Our target is a universal stress protein from Chloroflexota.

Here is its sequence: MLKNILVPLDGSQVAERALDYAEQIIDPEGKLTLLTVIDVPDYPAAMFYPAGIATYELSKETAQHELIPQAQEYLKKIASNLMQKGLQNVRTEAIIGEPASSIVEKADQLAVDAIVMSTHGRTGVSRWLFGSVANKVLNSTERPIFIIPVKR

And here is the starting minibinder: MSKKDKEAIEYVLKIPDEELQTLARFLYQSVKYGLDAEKILSNEKVFKNMPRELGLETIKKAEEILAQ

Predicted structure:
């Protein structure tokens, strides 16, 4: 059984399927870290203001003040449920950044034994071609990684 | 993706059910990373719909691929 696992979550039921699989390989006394990465777009939407730089700064401020607390609350609910199932050490992190690089960097910072993540699978033979985040993580980490393609 | 990982995917694709393909790949990765895949297969929470014989054959195939 593994003692240190990172599970990226984005609020979708697809990503949450990874939890069922992480539970199969995590030691009950092991550390399970739940990570949500909030991506602030490089080119901000115009829904805030016409000035591009000001719009970008507002998007980052909105993520910090509104989205980070919501992500933390979401992760804490999942962590509570996992601890009721017998996991002794569930941690939650919500950060701002590019999803793939943030996942790889966090895995290195925590020195995880594995990353476990789910992604939408395509159908047929191309089912094993992953979405951009999962594929980038797979190609950017040397740590053990379980990628679970799930049906939409 | 390694040559062994590609071979494992080719084997997994012969399984007609997509949910069983996902479970079979998870067993391959469990063997690859040195976990007790037979113990994992015995967990009825995730593997309840996978025939035990198919799971054991998958583990054996994974061991063969990884031993090359």
């Amino acid at each position: 059984m593994l003692k240190n696992i990172l599970v990226p979550l984005d609020g979708s039921q697809v990503a949450e399927r990874a939890l069922d699989y992480a539970e199969q390989i995590i030691d009950p006394e092991g550390k399970l870290t739940l990570l949500t990465v909030i991506d602030v777009p490089d080119y901000p939407a115009a829904m805030f203001y016409p000035a591009g730089i000001a719009t970008y700064e507002l998007s980052k401020e909105t993520a910090q003040h509104e989205l980070i607390p919501q992500a933390q609350e979401y992760l804490k609910k999942i962590a509570s449920n996992l601890m009721q199932k017998g996991l002794q050490n569930v941690r939650t992190e919500a950060i701002i950044g590019e999803p793939a690089s943030s996942i790889v960097e966090k895995a290195d910072q925590l020195a995880v034994d594995a990353i476990v993540m789910s992604t939408h699978g395509r159908t047929g033979v191309s089912r094993w071609l992953f979405g951009s985040v999962a594929n980038k993580v797979l190609n950017s980490t040397e740590r053990p990684i379980f990628i679970i393609p799930v049906k939409r | 993706m390694s040559k062994k990982d590609k071979e494992a995917i080719e084997y997994v694709l012969k399984i007609p059910d997509e949910e069983l393909q996902t479970l079979a790949r998870f067993l391959y990765q469990s063997v690859k990373y040195g976990l007790d895949a037979e113990k994992i297969l015995s967990n009825e929470k995730v593997f309840k719909n996978m025939p035990r014989e198919l799971g054991l054959e998958t583990i054996k195939k994974a061991e063969e691929i990884l031993a090359q």

Every structure and binding outcome we discuss is a computational prediction, and none has been measured.

## Leu23 to Asn

We begin on the binder's second helix, where Leu23, resting against the target's Tyr21, becomes Asn. In the prediction, this mutant looks like a better binder than the starting design, and it becomes our incumbent.

Asn23 hydrogen-bonds to Tyr21, which may explain the gain. The binder's Arg25 and Phe26 also pick up contacts along the target's Ile147 to Pro149 stretch.

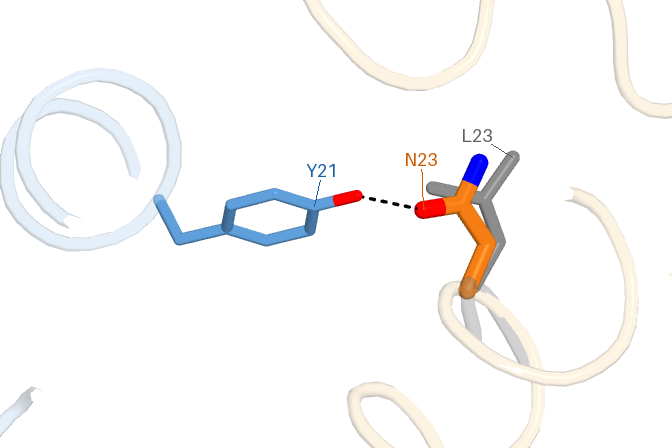
Leu23 to Asn beside target Tyr21, with the old side chain gray, the new one orange and the target blue. Only one of the repeated predictions is pictured each time, with dashes for its possible hydrogen bonds; the discussion ignores those that don't recur across predictions.

## Glu18 to Lys

The binder's Glu18 hydrogen-bonds through its backbone to the target's Arg127. Reverse its charge with Lys, and the computed call is worse.

Lys18 loses that bond and lies against the target's Lys151. A positive charge is probably unwelcome among these basic residues.

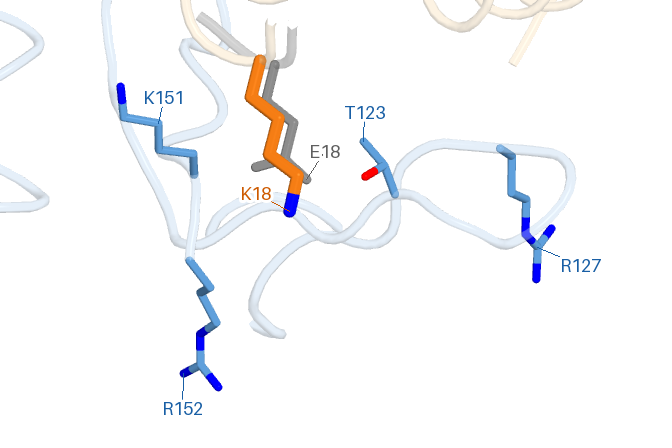
Glu18 to Lys near target Arg127, Lys151 and Arg152.

## Arg25 to Glu

Next, the binder's Arg25 becomes Glu. The arginine touches the target's Trp128, Phe130 and Pro149 and hydrogen-bonds to the Ile147 backbone. This change seems inconsequential for predicted binding, so Arg stays.

Glu25 keeps only the Trp128 contact. The contacts don't explain why those losses go unpunished.

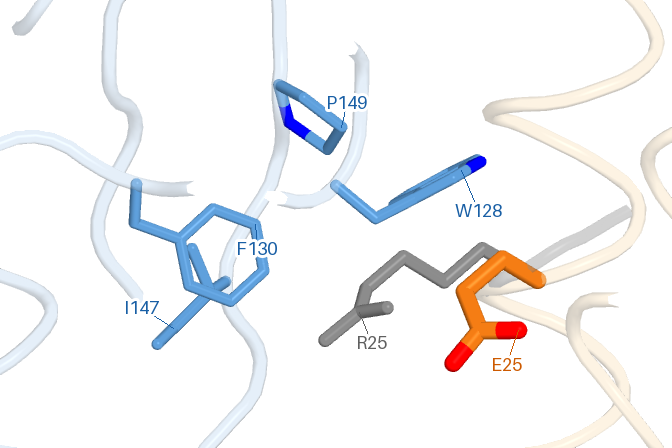
Arg25 to Glu with target Trp128, Phe130, Ile147 and Pro149.

## Ile9 to Val

On the binder's first helix, Ile9 leans on the target's Trp128. Trim it to Val, and the model marks this as probably neutral, leaving the incumbent in place.

Valine still reaches the tryptophan, so the missing methyl group appears dispensable.

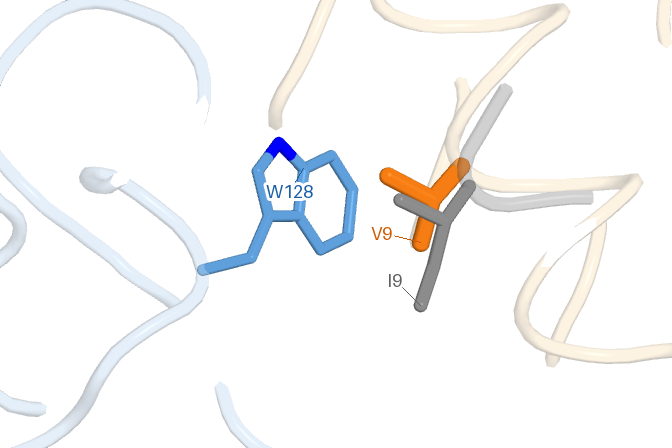
Ile9 to Val beside target Trp128.

## Ile40 to Gln

Now Ile40, which meets the target's Ile25 from the binder's third helix, becomes Gln. With this change, predicted binding appears greatly diminished.

The mutant cannot be placed reliably on the target, so we have no new contacts to read. Plausibly, a polar amide spoils hydrophobic packing at the interface or within the binder itself.

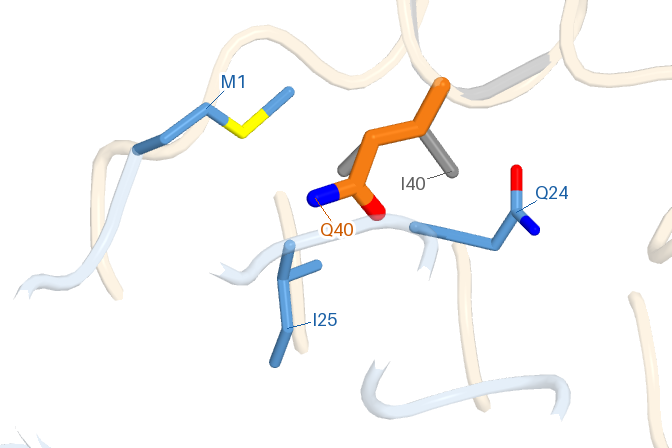
Ile40 to Gln, overlaid on the incumbent's pose, near target Met1, Gln24 and Ile25.

## Asn23 to Ile

Back to the binder's Asn23 and its hydrogen bond to the target's Tyr21. The Ile mutant looks, as modelled, like a worse binder than the incumbent.

Isoleucine only grazes the tyrosine. With both Leu and Ile behind Asn, I infer that a hydrogen-bonding partner suits this spot.

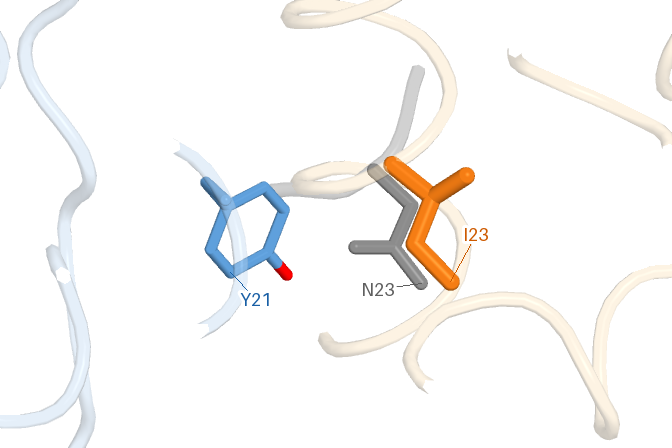
Asn23 to Ile beside target Tyr21.

## Ile9 to Ser

What if the binder's Ile9, against the target's Trp128, becomes Ser? The computed call is no real difference, and we keep Ile.

Serine touches the tryptophan and hydrogen-bonds to it, while binder Arg25 loses its bond to target Ile147. Taken with Val, this suggests a tolerant position.

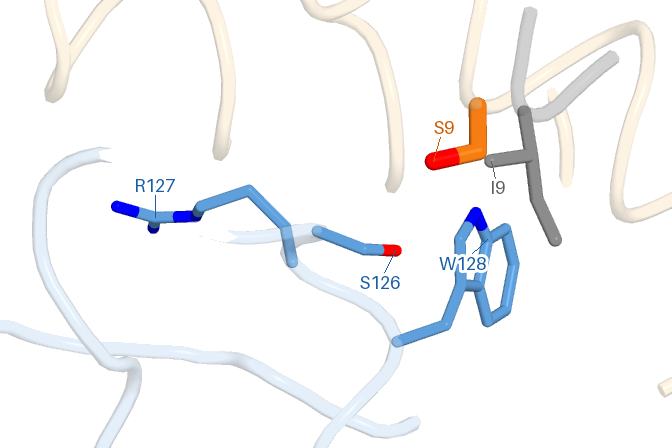
Ile9 to Ser near target Ser126, Arg127 and Trp128.

## Tyr33 to Phe

Tyr33, on the binder's second helix, lies against the target's Pro144 and Phe146. Changing it to Phe removes only the hydroxyl, and that seems unfavorable to predicted binding.

The ring keeps the same partners, so the contacts offer no clear reason. Tyr33 does hydrogen-bond to the target's Ile145 backbone in the starting model, though not in the incumbent, so the hydroxyl may matter.

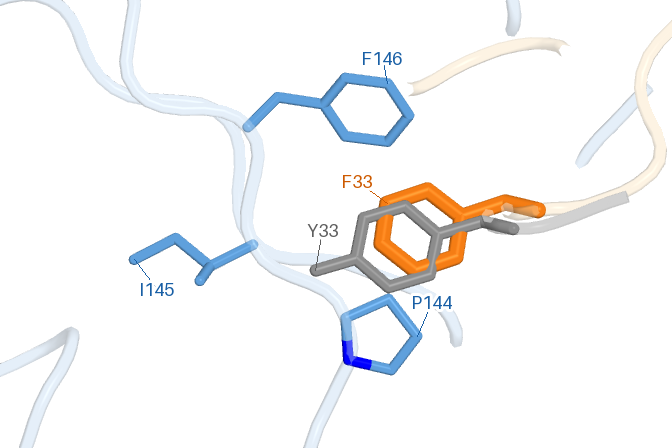
Tyr33 to Phe with target Pro144, Ile145 and Phe146.

## Glu18 to Gln

We return to the binder's Glu18, with its backbone bond to the target's Arg127, and try Gln. The model marks this as probably a worse binder.

Like Lys, Gln loses the bond and settles against the target's Lys151. Since a neutral residue also suffers, the negative charge itself is probably useful.

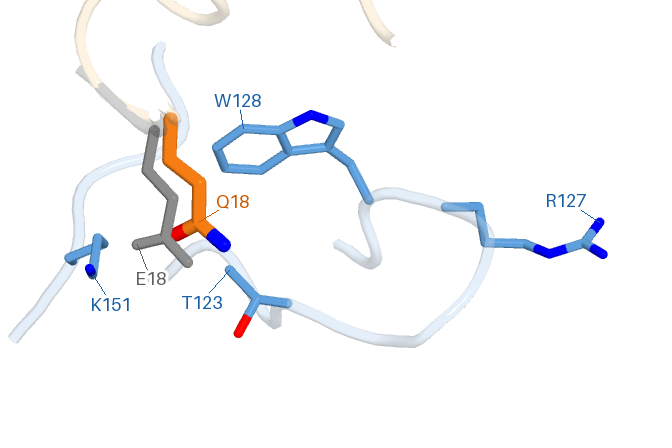
Glu18 to Gln near target Arg127, Trp128 and Lys151.

## Phe26 to Gly

The binder's Phe26 sits among the target's Tyr21, Ile25, Phe146 and Ile148. With Gly in its place, predicted binding appears sharply diminished.

No trustworthy complex emerges. Removing the ring likely leaves this hydrophobic patch unfilled, and glycine may also loosen the second helix.

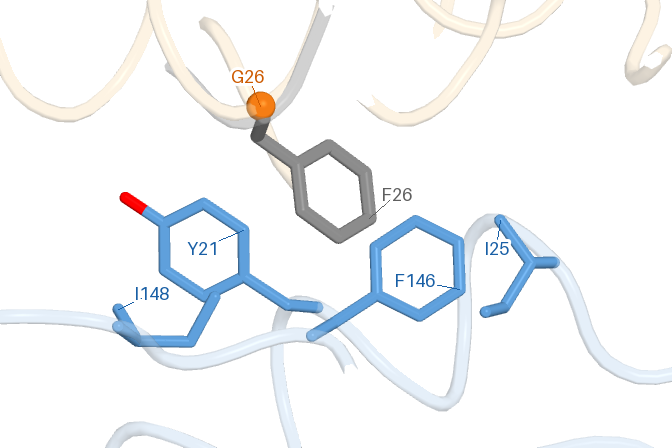
Phe26 to Gly, overlaid on the incumbent's pose, among target Tyr21, Ile25, Phe146 and Ile148.

## Ser30 to Leu

One turn along that helix, Ser30 just brushes the target's Phe146. The Leu mutant looks like a far better binder in the prediction, and it becomes the incumbent, with Asn23 retained.

Leu30 now rests properly against Phe146, and binder Asn23 and Phe26 add packing with target Tyr21 and Gln24, respectively. The larger nonpolar side chain probably covers aromatic surface that serine leaves open.

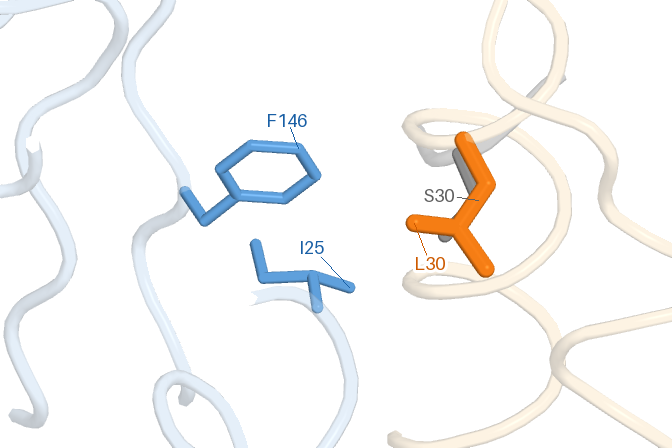
Ser30 to Leu beside target Ile25 and Phe146.

## Asn43 to Ser

In a binder loop, Asn43 makes only glancing contact with the target's Met1 and Gln24. Shorten it to Ser, and the computed call is worse.

Ser43 gains a hydrogen bond to Gln24, but the binder's Ile40 loses its hold on target Gln24 and Ile25. That loss may outweigh the new bond.

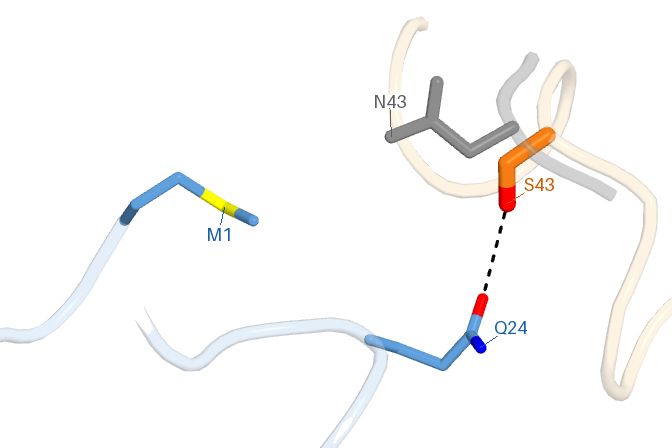
Asn43 to Ser near target Met1 and Gln24.

## Lys45 to Ile

Nearby, the binder's Lys45 touches the target's Gln24. Putting Ile there seems unfavorable to predicted binding.

Yet Ile45 touches more of the target: Asp20, Glu23 and Gln24. These are acidic or polar, so they likely prefer a lysine to a hydrocarbon neighbor.

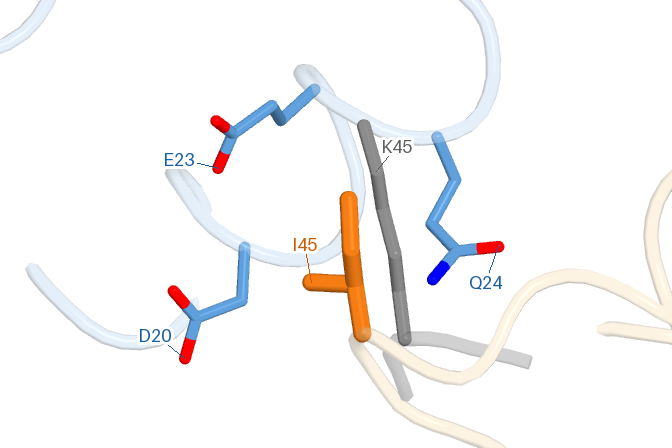
Lys45 to Ile with target Asp20, Glu23 and Gln24.

## Val46 to Lys

The binder's Val46 nestles against the target's Asp20, Tyr21 and Gln24, and its backbone hydrogen-bonds to that glutamine. Change it to Lys, and the model marks it as probably a far worse binder.

The mutant finds no dependable placement. Despite the acid nearby, a long charged chain may not fit where compact valine does.

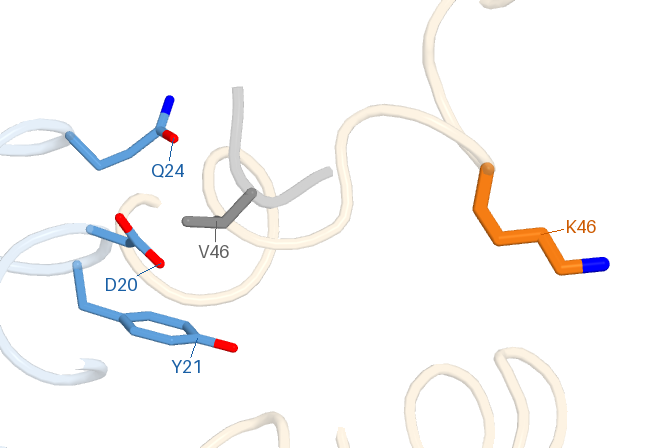
Val46 to Lys, overlaid on the incumbent's pose, with target Asp20, Tyr21 and Gln24.

## Leu13 to Ser

Leu13, on the binder's first helix, presses against the target's Trp128. With Ser there, predicted binding appears much diminished.

Serine makes no lasting target contact, and farther off, binder Gln29 and Ile40 lose hydrogen bonds to the target. Leucine's bulk may help seat the whole binder.

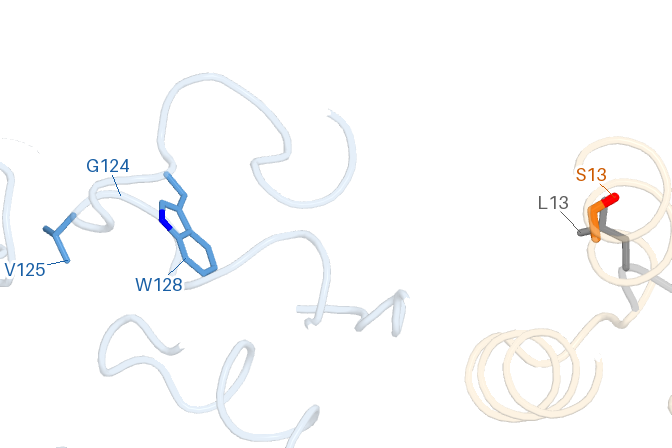
Leu13 to Ser near target Gly124, Val125 and Trp128.

## Arg25 to Phe

In the incumbent, Arg25 touches the target's Trp128 and hydrogen-bonds to its Ile147 backbone. The Phe mutant looks, as computed, like a better binder, and we keep it.

Phe25 meets the target's Trp128, Phe130 and Pro149, while binder Gln29 shifts its hydrogen bond from the target's Ile145 backbone to Ile147. Since Glu is about as good as Arg here, charge seems unimportant, and the gain probably comes from a ring packing among other rings.

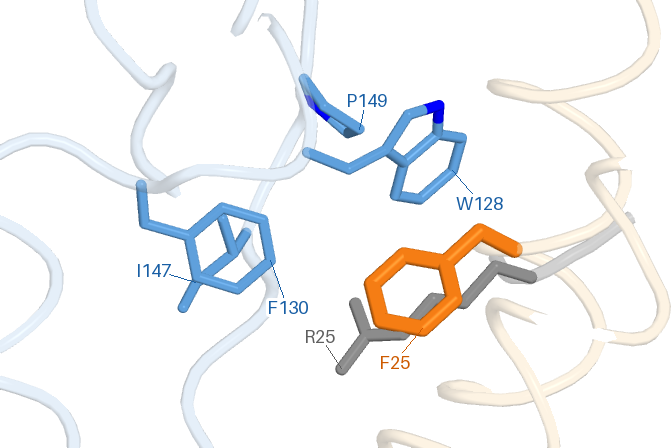
Arg25 to Phe with target Trp128, Phe130, Ile147 and Pro149.

## What the target wants

The best design combines Leu23 to Asn, Ser30 to Leu and Arg25 to Phe, and is predicted to bind far better than the start, with a confidently modelled interface.

Here is its sequence: MSKKDKEAIEYVLKIPDEELQTNAFFLYQLVKYGLDAEKILSNEKVFKNMPRELGLETIKKAEEILAQ

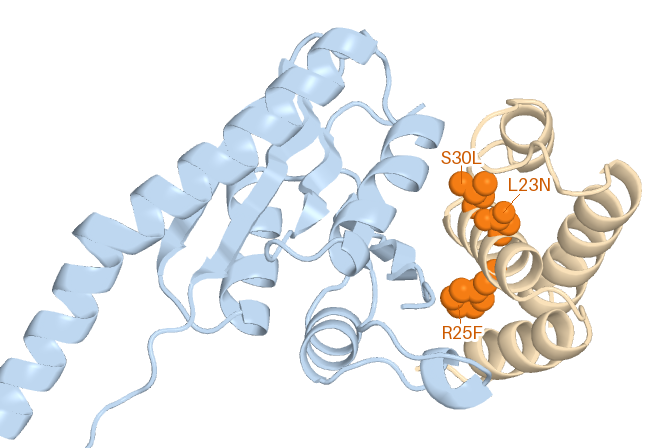
The final complex, with the target pale blue, the binder pale orange and the changed side chains as orange spheres.

So, the predictions favor a hydrophobic face on the binder's second helix. Phe26 and Leu30 cover the patch around the target's Phe146, and Phe25 reaches its Trp128, Phe130 and Pro149. They also favor keeping the binder's nonpolar Leu13, Ile40 and Val46, whereas position 9 accepts smaller residues.

Around that core, they favor well-matched polar groups on the binder: Asn23 for target Tyr21, an acid at 18 near target Arg127 and Lys151, Tyr33 with its hydroxyl, and Asn43 and Lys45 near target Gln24.

They argue against stripping bulk from binder positions 13 and 26, putting Gln at 40 or Lys at 46, removing the charge at 18, and placing Ile at 23 or 45. Added hydrophobic contact is expected to pay off where the target's surface is itself nonpolar.